# Designing a nanobody against a DUF2288 domain-containing protein

The target is a DUF2288 domain-containing protein from Cyanophyceae.

Target sequence: MDSEPSNSNFPADDSSSGNLRSSLTESIDLAEWDWLKPHIGRDAVIVVTPDLDLAEVGEALASDNTAVVQRWIDEQAITKPTQAELAEWDRSGDVRFQAMIVAPFVLVKLITG

Starting nanobody, numbered sequentially: EVQLVESGGGLVQPGGSLRLSCAASGFVFDWYIMSWVRQAPGKGLEWVADISYSGRYIYYVDSVKGRFTISRDNAKKSLYLQMNSLRAEDTAVYYCARSDSPEPGSEDYQHRGQGTLVTVSS

Structure prediction before any mutation:
């Protein structure tokens, strides 16, 4: 019932990326489509391939690591959901995600099974 | 390093038009919500408009709806604001900003340029 990932990211202290990665990992939560749906309205959702760690992506985004982020975009390891995917998630209704917020983005992995 | 450089400001009579431009670098521009914000003399920052990465979601402050049009060109890493039917109260320094918040007008716009002055004067 109360399954929304509501924690904000911890403030960066003085650039320890290992501490940020661990803090982000702890902020990952299970989410349902109803929780995710309001975040669609600003194109904020990023879909992460199953192979790639959510916290690793979150860290790179929060750090403006442009080179790594661009590589993942080029490889389609991170994508924005298509309108067809959004419609299917809305139609299915019971789709579940691992989710984390790294403002301004919401990062998700689709849970299969 | 995030860099944003605004241009296109100037002096214009009420009812006139201007087009502002912004050149962006140092971040993955194509995936960020971009904003125009402005600061009138002696006032705080006022959010003006947002545009999502795809251009599908666009929001304006009520005072500019129907007069201003935000747009972007992701291939050129550029953001634009077409301002029509300008009024004296639109006089401000206009800033191009990267939004780091999911909510319009809810942040300090830490990543913004040095601004371009628009003066609307009869």
């Amino acid at each position: 019932m109360d399954s929304e990932p509501s924690n904000s990211n911890f403030p960066a202290d003085d650039s320890s990326s290992g501490n940020l990665r661990s803090s982000l990992t702890e902020s990952i939560d299970l989410a349902e489509w109803d929780w995710l749906k309001p975040h669609i309205g600003r194109d904020a959702v990023i879909v992460v391939t199953p192979d790639l760690d959510l916290a690793e992506v979150g860290e790179a985004l929060a750090s403006d690591n442009t080179a790594v982020v661009q590589r993942w975009i080029d490889e389609q390891a991170i994508t924005k959901p298509t309108q067809a995917e959004l419609a299917e998630w809305d139609r299915s209704g019971d789709v579940r995600f691992q989710a984390m917020i790294v403002a301004p983005f919401v990062l998700v992995k689709l849970i299969t099974g | 390093e995030v860099q944003l450089v605004e241009s296109g400001g100037g002096l214009v009579q009420p009812g006139g038009s201007l087009r502002l431009s912004c050149a962006a670098s140092g971040f993955v521009f194509d995936w960020y919500i971009m904003s125009w914000v402005r600061q009138a003399p002696g006032k705080g920052l006022e959010w003006v408009a947002d545009i999502s990465y795809s251009g599908r979601y666009i929001y304006y402050v009520d005072s500019v709806k129907g007069r201003f049009t935000i747009s972007r060109d992701n291939a050129k890493k550029s953001l634009y604001l077409q301002m029509n039917s300008l009024r004296a109260e639109d006089t401000a320094v206009y800033y191009c900003a990267r939004s780091d918040s999911p909510e319009p007008g809810s942040e300090d716009y830490q990543h913004r340029g040095q601004g371009t002055l628009v003066t609307v004067s009869s």

Every structure and binding outcome here is a computed prediction, not a measurement.

## I33E + E103D

Binder I33 rests against target R42, which binder E103 only grazes. Is I33E + E103D a help, a hindrance or neither for predicted binding?

Neither, really, so the starting design stays. E33 forms a salt bridge with R42, but the pose shifts and no net gain emerges.

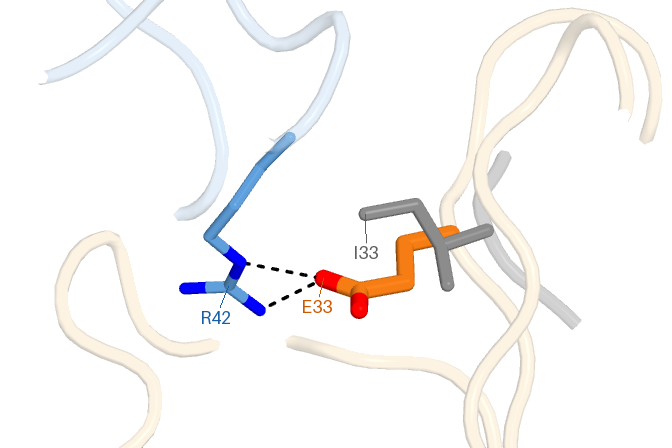
I33E beside target R42, with the old side chain gray, the new one orange and the target blue. These views use one predicted model apiece and draw its polar contacts as dashes; a bond that most other predictions lack is treated as absent in the text.

## S52T + Y57G

Binder S52 hydrogen-bonds to target D43, and binder Y57 lies across target G41, R42 and D43. After S52T + Y57G, is the binder predicted to attach better?

No, about as before, and neither substitution is kept. T52 preserves the hydroxyl and its bond. Glycine gives up the ring's contacts, suggesting they are dispensable here.

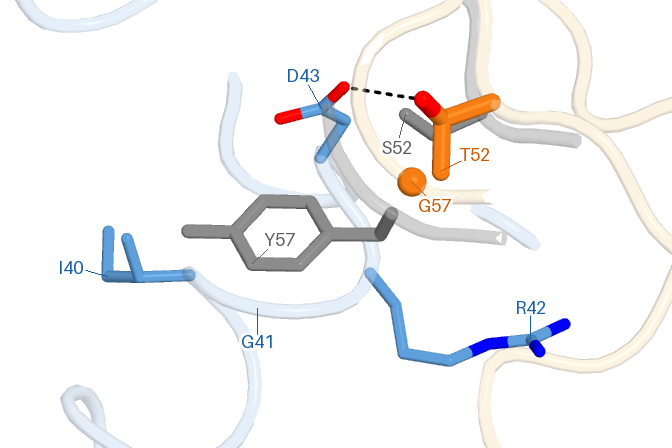
S52T + Y57G near target G41, R42 and D43.

## I33E + P102L

Binder I33 and P102 both meet target R42, the proline through a backbone hydrogen bond. Would I33E + P102L be expected to bind better or worse than the starting design?

Better, making it the best design so far. E33 pairs with R42's charge, while L102 keeps the backbone bond and reaches target I101, P104 and V106. Covering this hydrophobic patch plausibly helps, though neither substitution is tested alone.

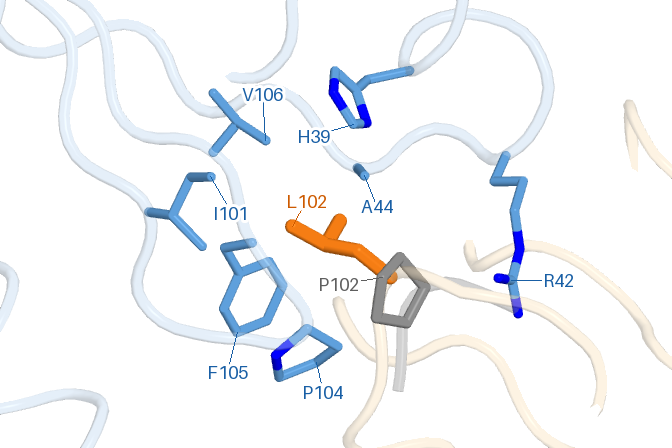
P102L among target R42, I101, P104 and V106.

## W31F + D100E

Binder W31 nestles among target I46, I73, I78, T79 and K80, while binder D100 skims target A103 and P104. How does W31F + D100E change predicted affinity?

It probably lowers it. F31 gains target F105 and a backbone bond to K80 but loses T79, and E100 stays peripheral. The smaller ring may fill the site less well.

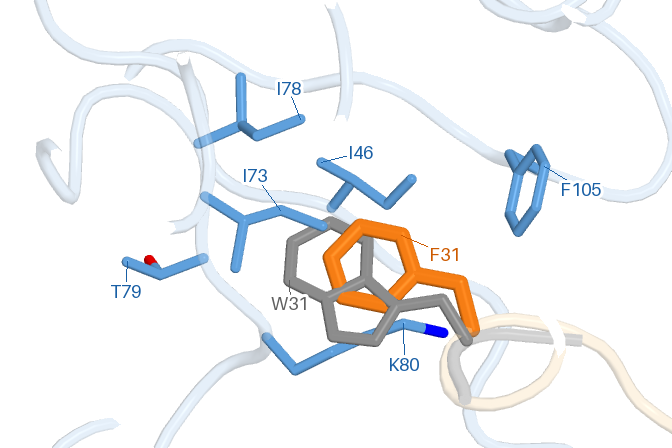
W31F among target I46, I73, I78 and T79.

## W31F + S99A

Binder W31 occupies that isoleucine-rich site, and binder S99 brushes target R42 and P104. In the model, is W31F + S99A affinity-enhancing, affinity-reducing or affinity-neutral?

Affinity-reducing, by prediction. F31 again loses target T79, while A99 changes little. Two losses sharing W31F point toward a preference for tryptophan.

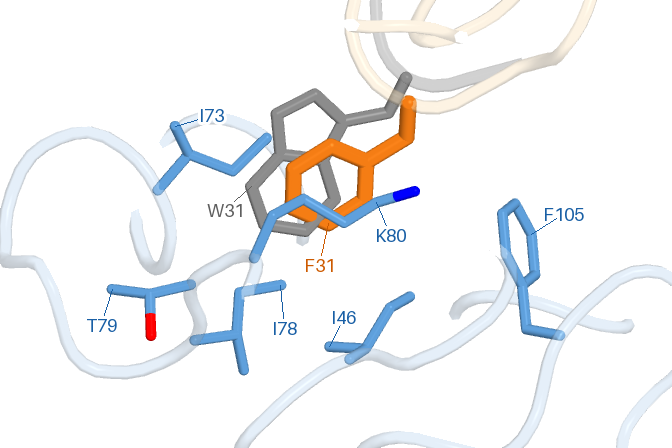
W31F near target T79, K80 and F105.

## Y32N + Y57N

Binder Y32 leans on target P104 and F105, and binder Y57 covers target G41 through D43. True or false: Y32N + Y57N would boost predicted affinity?

False; predicted affinity goes down. N57 hydrogen-bonds to G41 and D43, but binder Y59 loses its G41 bond and N32 scarcely reaches its neighbors. The new polar bonds apparently cannot repay the lost contacts.

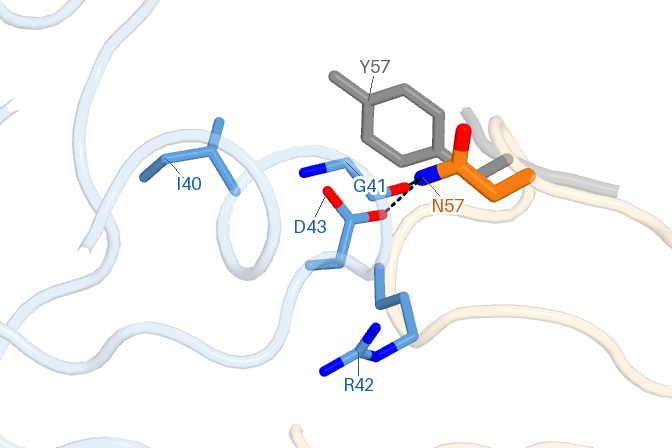
Y57N beside target G41, R42 and D43.

## V28T + E107L

Binder V28 sits against target T66 and V69, whereas binder E107 has no lasting contact. Is V28T + E107L a predicted help, hindrance or neither?

A hindrance. T28 makes only glancing contacts, and L107 still finds no partner. Trading a methyl for a hydroxyl may loosen hydrophobic packing on this target helix.

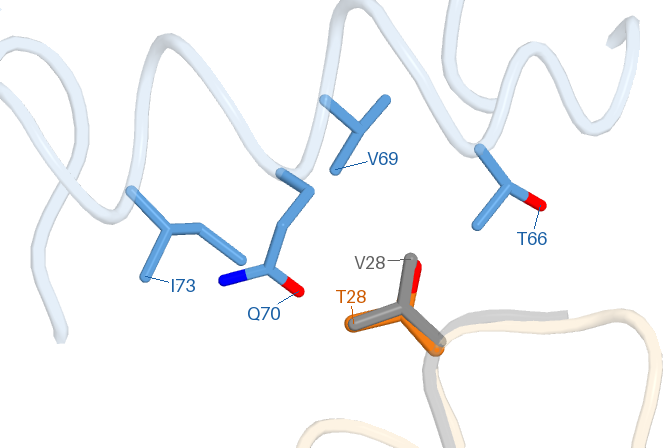
V28T near target T66, V69 and I73.

## Y59K + P104K

Binder Y59 hydrogen-bonds to the backbone of target G41, and binder P104 grazes target R42. Does the modeled binder attach better after Y59K + P104K?

No, about as before, so the pair is dropped. The G41 bond disappears, and K104 brings positive charge close to R42. The contacts do not explain why this is tolerated.

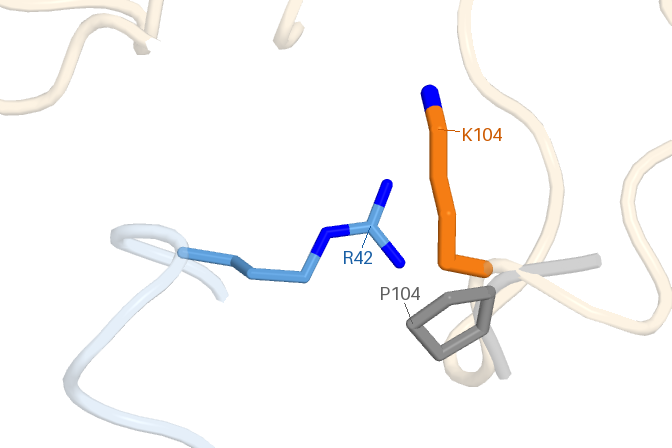
Binder P104K beside target R42.

## F27Y + Y57W

Binder F27 lightly touches target D64 and T66, and binder Y57 spans target G41 through D43. Should we expect F27Y + Y57W to bind better or worse than the best design so far?

Neither; the prediction is about the same, and nothing is kept. W57 adds a hydrogen bond to the backbone of target I40, but binder V28 loses target T66, perhaps offsetting it.

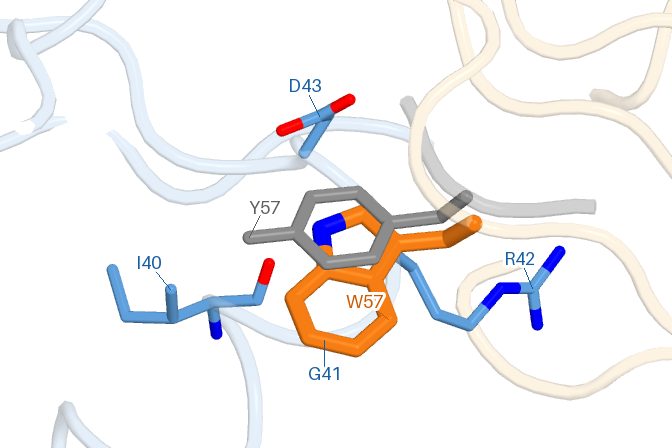
Y57W alongside target I40 through D43.

## W31E + L102N

Binder W31 contacts the target's isoleucine cluster, and binder L102 covers target I101, P104 and V106. What does W31E + L102N do to predicted affinity?

It probably lowers it sharply, and no reliable pose emerges. Charged or polar side chains likely suit these greasy surfaces poorly, though their effects cannot be separated.

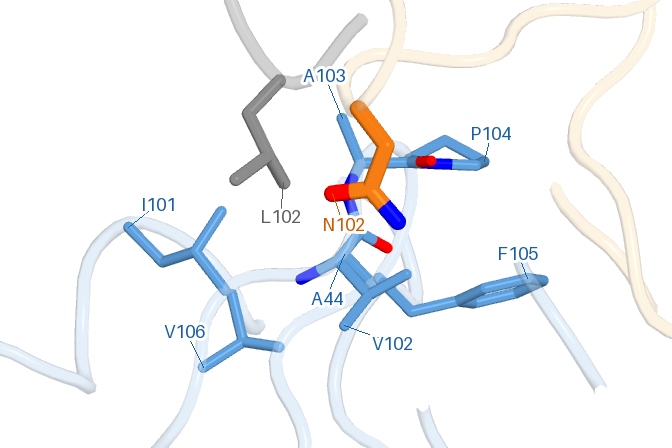
L102N overlaid on the earlier pose, near target I101, P104 and V106.

## G26E + Y53R

Binder G26 just reaches target T66, while binder Y53 rests on target D43 and K80. Would you class G26E + Y53R as enhancing, reducing or neutral for predicted affinity?

Enhancing, and this becomes the best design so far. E26 bonds to T66 through its backbone, and R53 adds hydrogen bonds to the backbones of target D43 and V45. Binder D30 gains a backbone bond to K80, and binder V28 moves onto target I73. The added bonds may together explain the gain.

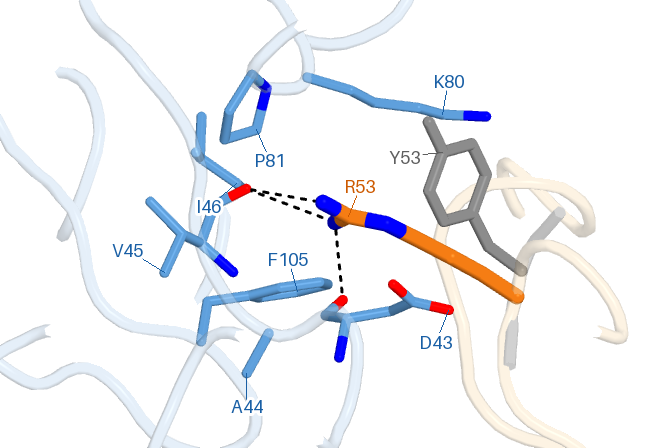
Y53R among target D43, V45 and K80.

## W31F + D100E alongside E26 and R53

Binder W31 still touches the target's isoleucines, T79 and K80, and binder D100 still skims target A103 and P104. True or false: W31F + D100E now boosts predicted affinity?

False; predicted affinity falls steeply. F31 reaches target F105 but misses T79 and K80, and binder D30 loses its backbone bond to K80. Tryptophan may help hold the surrounding loop in place.

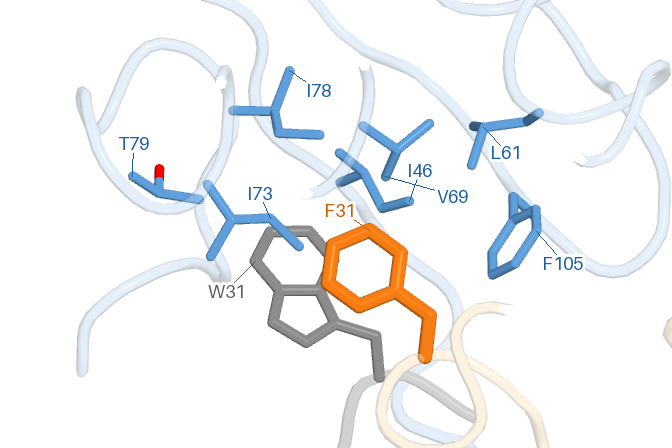
W31F among target I46, I73, I78 and F105.

## S52R + R98L

Binder S52 hydrogen-bonds to target D43, and binder R98 forms a salt bridge with target D64. What is your verdict on S52R + R98L: help, hindrance or neither?

A large predicted hindrance, with no dependable pose. Leucine cannot form the salt bridge, and arginine may be too bulky for serine's place.

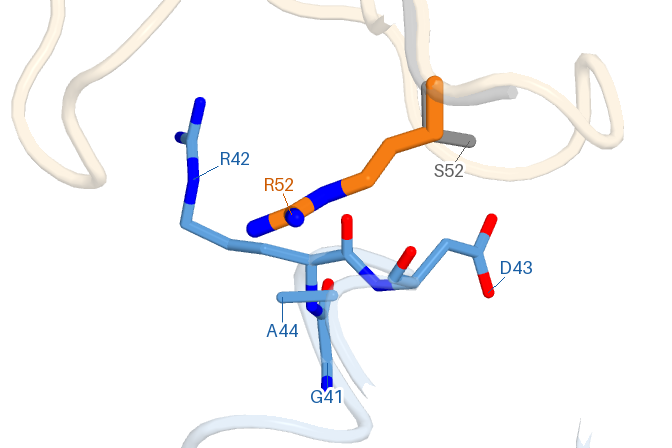
S52R overlaid on the earlier pose, near target R42 and D43.

## R53Y + L102P

Binder R53 bonds to the target backbone at D43 and V45, while binder L102 lies on target I101, P104, F105 and V106. Is attachment predicted to improve after R53Y + L102P?

No, the modeled binder attaches far less well. P102 regains a backbone bond to target R42, but the arginine's bonds and leucine's packing vanish, suggesting that together they matter greatly.

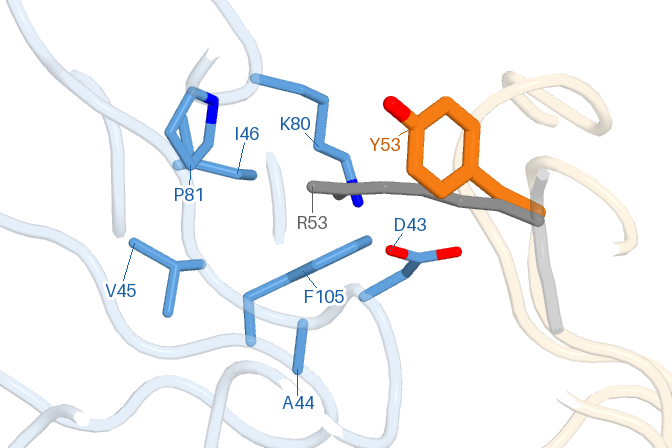
R53Y near target D43, V45 and K80.

## V28S + S101F

Binder V28 contacts target I73, and binder S101 brushes target P104. Would V28S + S101F bind better or worse than the best design so far?

Far worse, by prediction, and its placement is uncertain. Serine may sacrifice hydrophobic contact, while phenylalanine may crowd the interface.

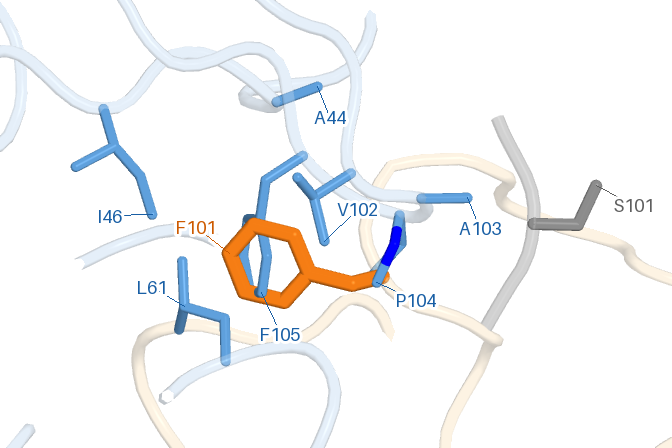
S101F overlaid on the earlier pose, near target P104 and F105.

## Y32L + R56Y

Binder Y32 presses against target P104 and F105, and binder R56 grazes target D43 and Q83. How does Y32L + R56Y alter expected affinity?

It probably lowers it greatly, leaving no trustworthy pose. Both designs replacing Y32 fare worse, hinting that its ring matters, although each carries a second substitution.

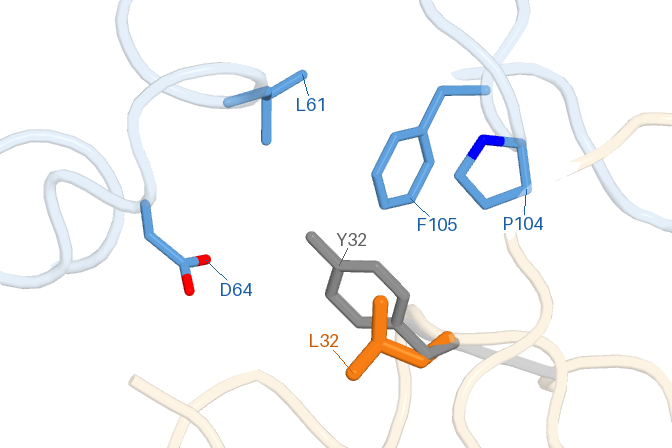
Y32L near target D64, P104 and F105.

## R53N + D100F

Binder R53 bonds to target D43 and V45, while binder D100 hardly meets target A103 and P104. Is R53N + D100F affinity-enhancing, affinity-reducing or affinity-neutral?

Strongly affinity-reducing, in the model. N53 bonds to target K80 and F100 settles against target P104, but the arginine's backbone bonds are lost. Asparagine is probably too short to replace them.

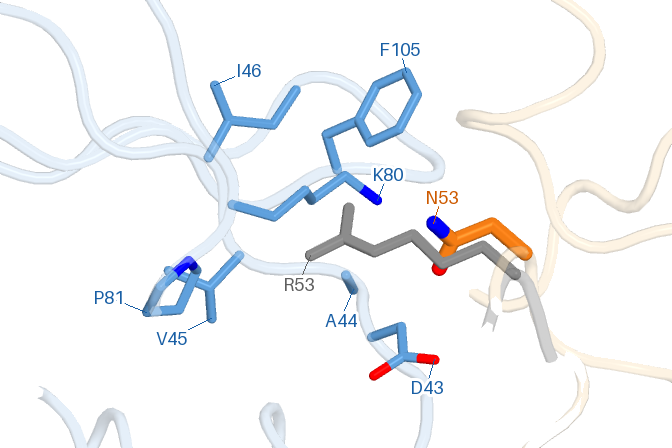
R53N beside target D43, V45 and K80.

## R53I + S54D

Binder R53 and S54 both hydrogen-bond to target D43. True or false: R53I + S54D would raise predicted affinity?

False; predicted affinity drops. I53 merely touches D43, D54 has no stable contact, and binder S52 also loses its bond. Isoleucine's side chain cannot donate hydrogen bonds, and aspartate may repel D43.

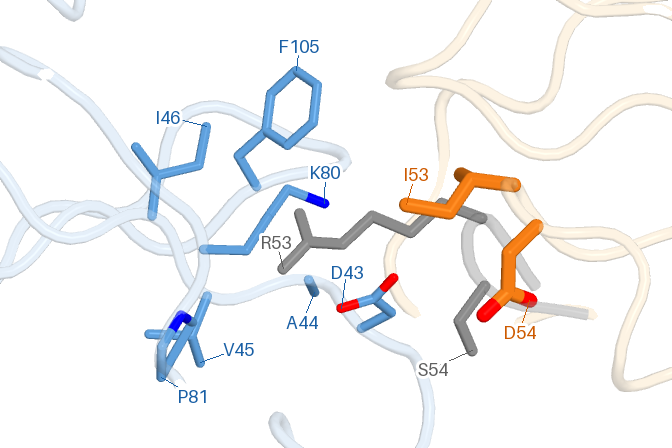
R53I + S54D near target D43, V45 and K80.

## What this target wants

The overall best design carries G26E + I33E + Y53R + P102L. It has a confidently modeled interface and is predicted to bind far better than the start.

Final sequence: EVQLVESGGGLVQPGGSLRLSCAASEFVFDWYEMSWVRQAPGKGLEWVADISRSGRYIYYVDSVKGRFTISRDNAKKSLYLQMNSLRAEDTAVYYCARSDSLEPGSEDYQHRGQGTLVTVSS

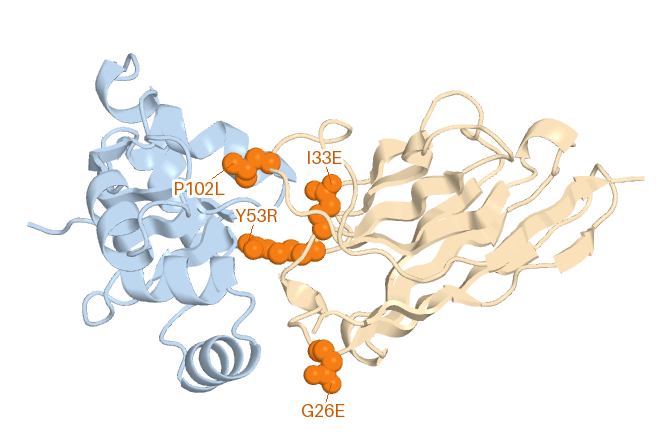
The final complex, with the target pale blue, the binder pale orange and the substituted side chains as orange spheres.

The predictions favor covering the target's hydrophobic surfaces: binder W31 against target I46, I73 and I78, binder V28 on target I73, and binder Y32 and L102 around target P104 and F105. The evidence is strongest for tryptophan at 31, though substitutions always come in pairs.

Around this core they favor matched polar groups. Binder D30, E33 and R98 pair with target K80, R42 and D64, respectively. The binder's small hydroxyl residues S52 and S54 bond to target D43, and its long R53 reaches the target backbone.

Binder positions 57, 59 and 104 appear more forgiving. The predictions argue against shrinking the hydrophobic anchors or making them polar, shortening R53, and placing negative charge beside target D43.